Student: The target is ribosomal silencing factor RsfS from Desulfonatronospira.

Target sequence: MTQSRKKSPSPMEQKLHHLAGALHEKKATDLYALDVTVYCSAFEGLILATAQSERHARSLADHLLEVAHGQNWDYLGMEGYQQAGWILLDFNDILVHIFQEEHRSFYNLEGFWNRGLSIALDLPENDHA

Starting minibinder sequence: SKEQRERLVSKVKDLLDEVKDDIEDPEVVKDIYEKYEFIKEKDKDSKNLRLVQSLFIILLFIALFYAPRVLDKMIAVIIN

Tutor: All structures and binding effects here are computed, not measured.

Student: Could you tell me whether F65Q improves the binder's affinity?

Tutor: Yes, predicted affinity improves. On binder helix 3, phenylalanine rests against target G111. Glutamine keeps that contact, touches target L109, and hydrogen-bonds to the backbone of N108 and G111. This exposed backbone seems to suit a polar partner. The variant becomes the working design.

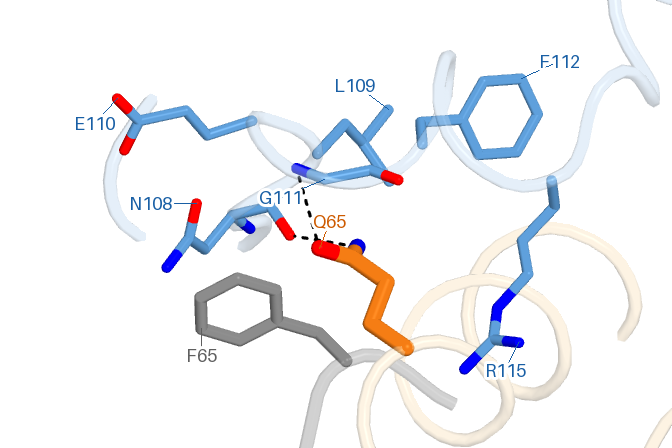
F65Q beside target N108, L109 and G111, with the old side chain gray, the new one orange and target residues blue. Only one of the repeated predictions is pictured each time, with dashes for its possible hydrogen bonds; the text follows the consensus of the predictions, so the two can differ.

Student: Is the K35V variant expected to keep, gain or lose binding?

Tutor: It is likely to lose a great deal. Lysine on helix 2 lies against target F106 and hydrogen-bonds to its backbone. Valine still touches F106 but cannot make that bond, and the binder shifts, suggesting that lysine helps position it. K35 stays.

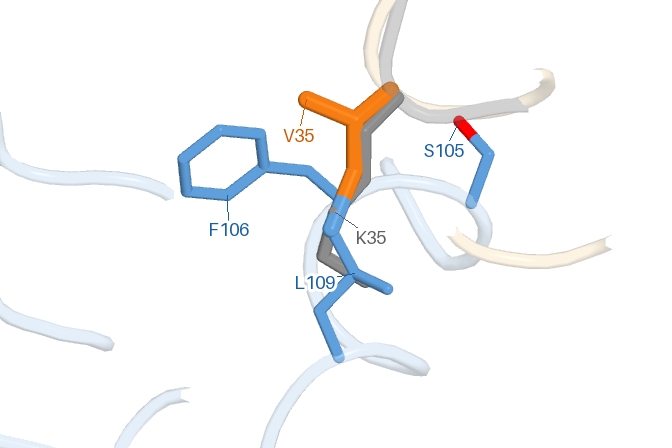
K35V near target F106, with the old binder laid onto the new pose.

Student: Is M74I enhancing, neutral or detrimental?

Tutor: Detrimental, by prediction. Methionine on helix 4 leans on target Y39, while isoleucine finds no lasting contact, perhaps because it is shorter and branched. Binder K35 and Q65 also each lose a hydrogen bond. M74 stays.

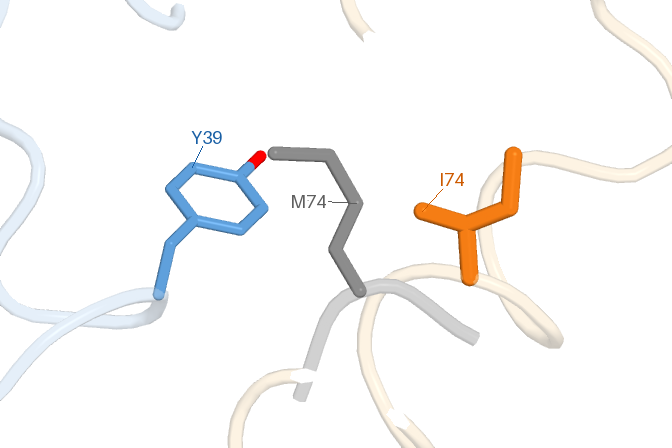
M74I beside target Y39.

Student: Does Q65I leave binding unchanged?

Tutor: No, predicted binding goes down. Isoleucine fits against target N108, G111 and F112 but gives up glutamine's bonds to the backbone. As with phenylalanine, nonpolar contact seems a poor substitute, so Q65 remains.

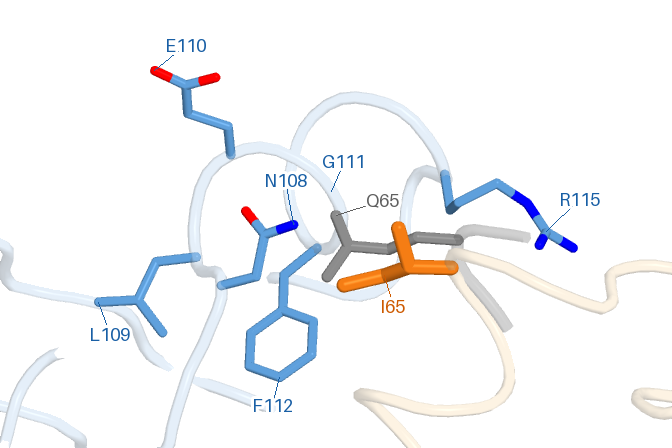
Q65I near target N108, G111 and F112.

Student: Does S46N improve affinity?

Tutor: No, modelled affinity is about steady. This binder loop position loses its hydrogen bond to target E79, but binder N48 forms one with E79, which may compensate. The swap is not kept.

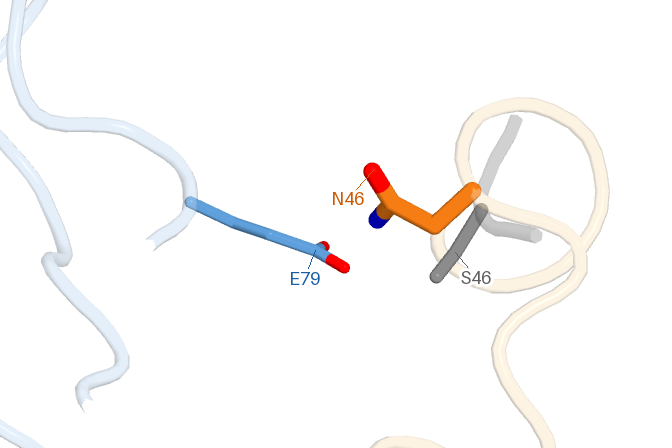
S46N beside target E79.

Student: Should K35R/S54R/Q65L keep, gain or lose binding?

Tutor: It is likely to lose heavily, and the binder cannot be placed reliably on the target. The replaced residues hydrogen-bond to target H97 and the backbone of F106, N108 and G111. Arginine may crowd the small serine's site on helix 3, but no single swap can be blamed. None is kept.

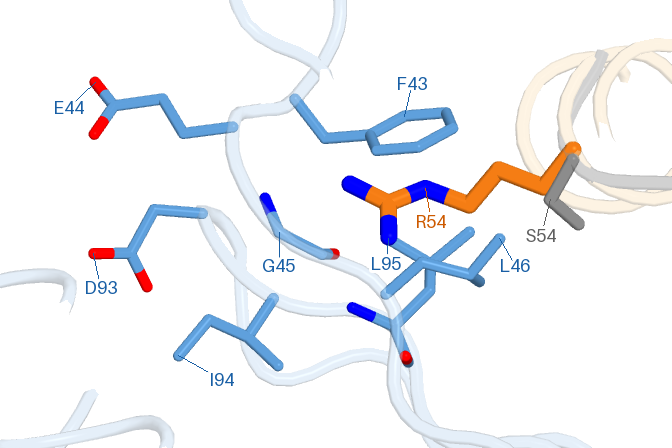
S54R near target F43, L46 and L95, with the variant laid onto the earlier design's pose.

Student: How would you classify the effect of L64A/I75P/I79N?

Tutor: Enhancing, in the prediction. On helix 4, I79 only grazes target Y39 and C40, whereas asparagine settles against C40 and hydrogen-bonds to the backbone and side chain of S41. Proline keeps position 75 against target Y39, and alanine at 64 only brushes target R115, losing a backbone hydrogen bond. The new bonds may explain the gain, though the swaps are not separated here. All three enter the working design.

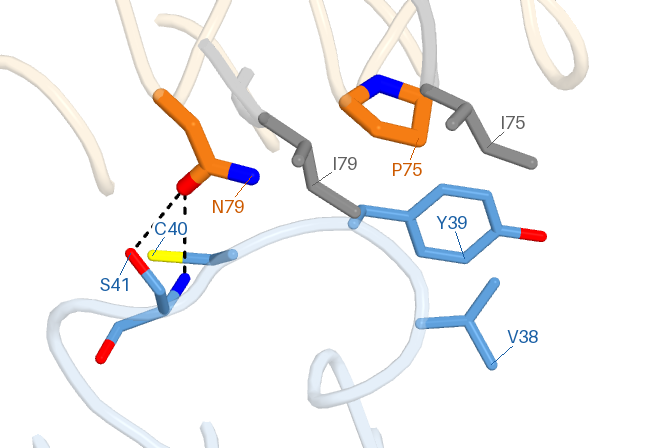
I79N and I75P along target V38, Y39, C40 and S41.

Student: Is binding unchanged by D43F?

Tutor: Yes, predicted binding is much the same. Neither side chain at this helix 2 position holds a contact with the target, so the working design keeps aspartate.

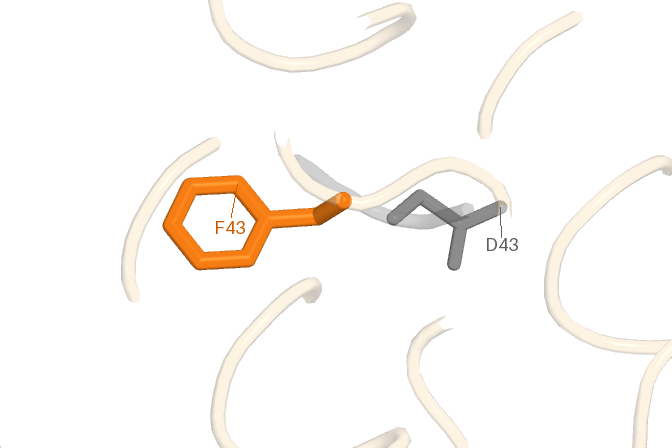
D43F, with no target residue close enough to be drawn.

Student: Would Q53V raise affinity?

Tutor: No, computed affinity hardly moves. Glutamine on helix 3 skims target A42 and F43. Valine sits more firmly against F43, but binder K35 loses its hydrogen bond, possibly offsetting that. Q53 stays.

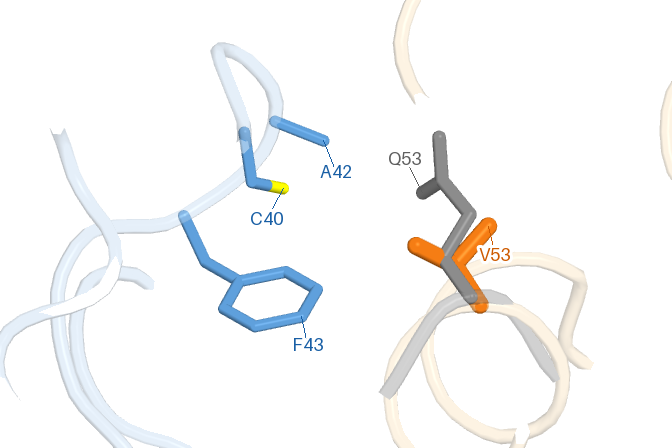
Q53V near target C40, A42 and F43.

Student: Do you expect L51V to keep, gain or lose binding?

Tutor: It is likely to keep it. Leucine on helix 3 touches target E79 and L88, while the smaller valine reaches only L88, which is apparently enough. The swap is not carried forward.

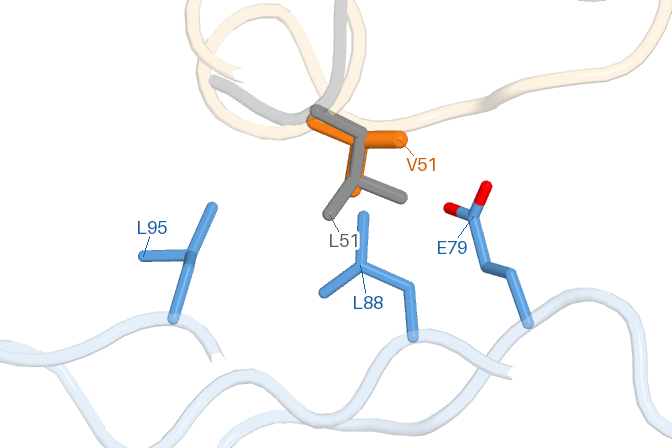
L51V near target E79, L88 and L95.

Student: Would you call R50S enhancing, neutral or detrimental?

Tutor: Neutral, as modelled. Arginine on helix 3 forms a salt bridge with target D90 and hydrogen-bonds to the backbone of A42 and N92. Serine retains only a contact with target F43. The contacts do not explain why this costs so little. R50 stays.

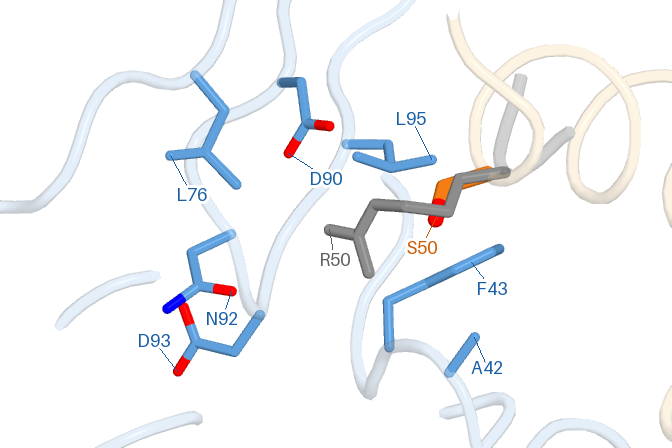
R50S near target A42, F43, D90 and N92.

Student: Does L55R leave binding as it is?

Tutor: No, predicted binding goes up. Leucine on helix 3 lies against target W86 and H97, and arginine against W86 and L88. Binder I39 also reaches W86, while binder D43 now sits near the like-charged target E79. Arginine's long chain may preserve packing while its charge suits the acidic neighborhood. It joins the working design.

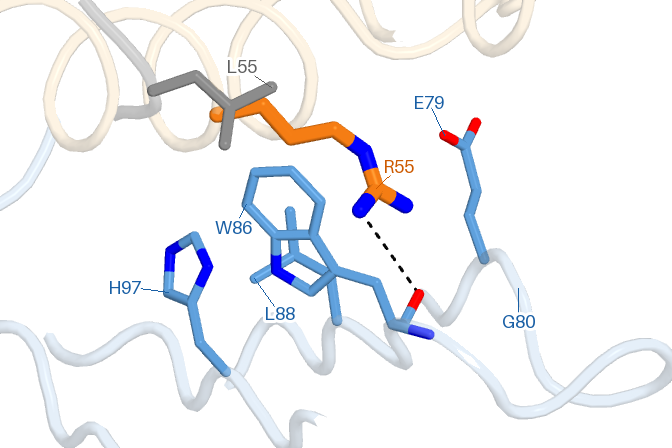
L55R among target E79, W86, L88 and H97.

Student: Could you say whether N79F improves affinity?

Tutor: Predicted affinity drops. Phenylalanine spreads over target C40, A42 and F43 but forfeits the hydrogen bonds to S41, and binder R50 loses some packing. The extra nonpolar contact apparently cannot repay this, so N79 stays.

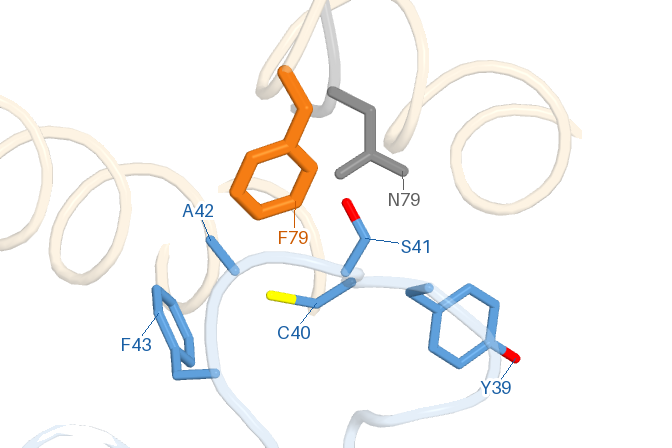
N79F beside target C40, S41, A42 and F43.

Student: And is N79L expected to keep, gain or lose binding?

Tutor: It is likely to lose binding. Leucine is close to asparagine in size, yet only grazes target C40 and makes no bonds to S41. That points to the amide as the useful feature, and N79 remains.

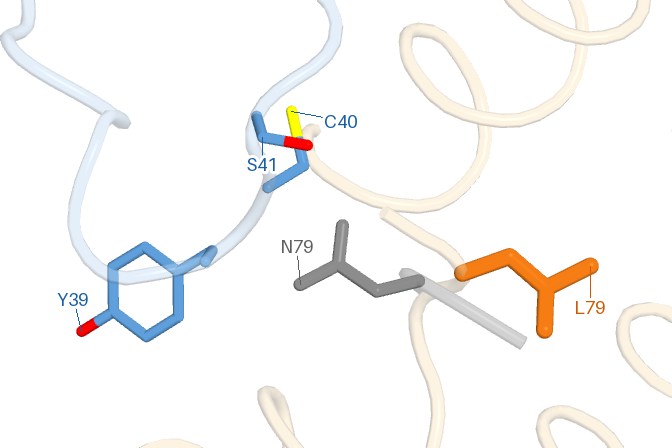
N79L beside target Y39, C40 and S41.

Student: On the present working design, is D43F enhancing, neutral or detrimental?

Tutor: Enhancing, the prediction says. Phenylalanine removes a negative charge near target E79 and rests against that residue, while binder R55 gains a salt bridge to it. The same swap is neutral with L55, so its benefit appears to depend on R55. It is carried forward.

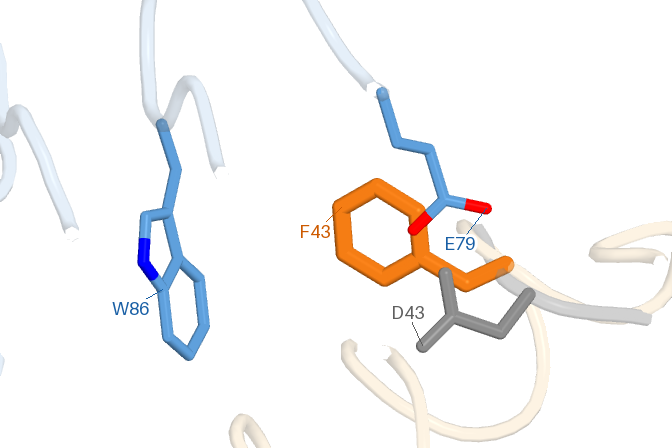
D43F near target E79 and W86.

Student: Does D31Q/F38T/A64L leave binding unchanged?

Tutor: No, predicted binding falls sharply. On helix 2, Q31 gains a contact with target F106, while T38 loses phenylalanine's light touch on target W86 and Y107. Position 64 has no stable contact either way. These modest changes do not account for so large a drop or single out a swap. None is kept.

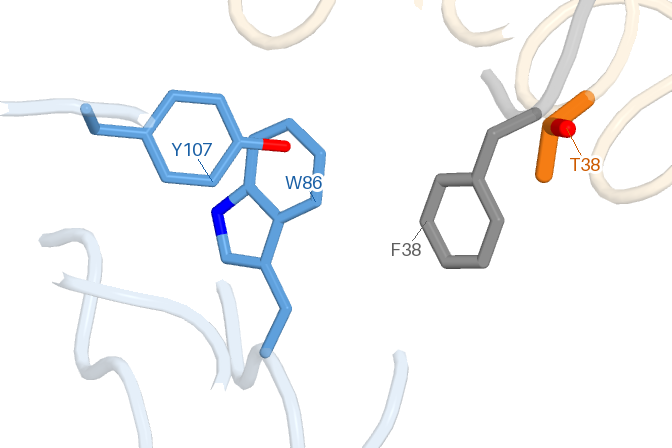
F38T near target W86 and Y107.

Student: Which design comes out best overall?

Tutor: The one carrying D43F/L55R/L64A/F65Q/I75P/I79N. It is predicted to bind far better than the start, with a confidently modelled interface.

Its sequence: SKEQRERLVSKVKDLLDEVKDDIEDPEVVKDIYEKYEFIKEKFKDSKNLRLVQSRFIILLFIAAQYAPRVLDKMPAVINN

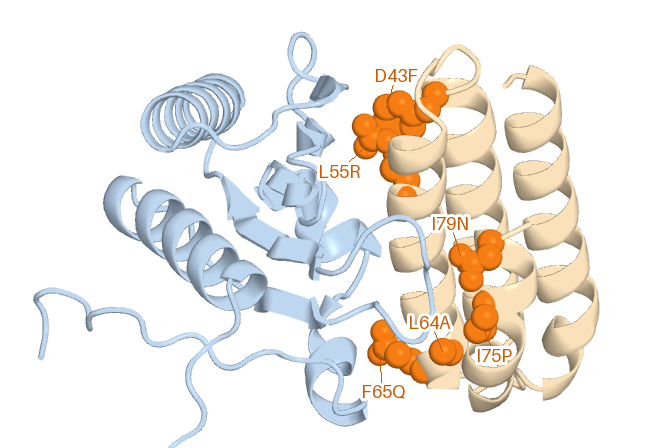
The final complex, with the target pale blue, the binder pale orange and side chains that differ from the start as orange spheres.

Student: What does this target want from a binder?

Tutor: The predictions favor a nonpolar core with polar partners at its edges. On helix 3, binder I57, I58 and F61 cover target residues including F43, L48 and F112, while M74 and P75 on helix 4 meet target Y39. Around these, they favor side chains that hydrogen-bond to the target's backbone: lysine at 35 for F106, glutamine at 65 for N108, and asparagine at 79 for S41. Near target E79 and W86, they prefer arginine at 55 paired with phenylalanine at 43.

Binder positions 46, 50, 51 and 53 each tolerate the swap tried. The predictions argue against nonpolar residues at 65 or 79, short branched ones at 35 or 74, and an acidic side chain close to target E79. With less certainty, since the evidence comes from combined swaps, they also favor keeping binder S54 small and F38 aromatic.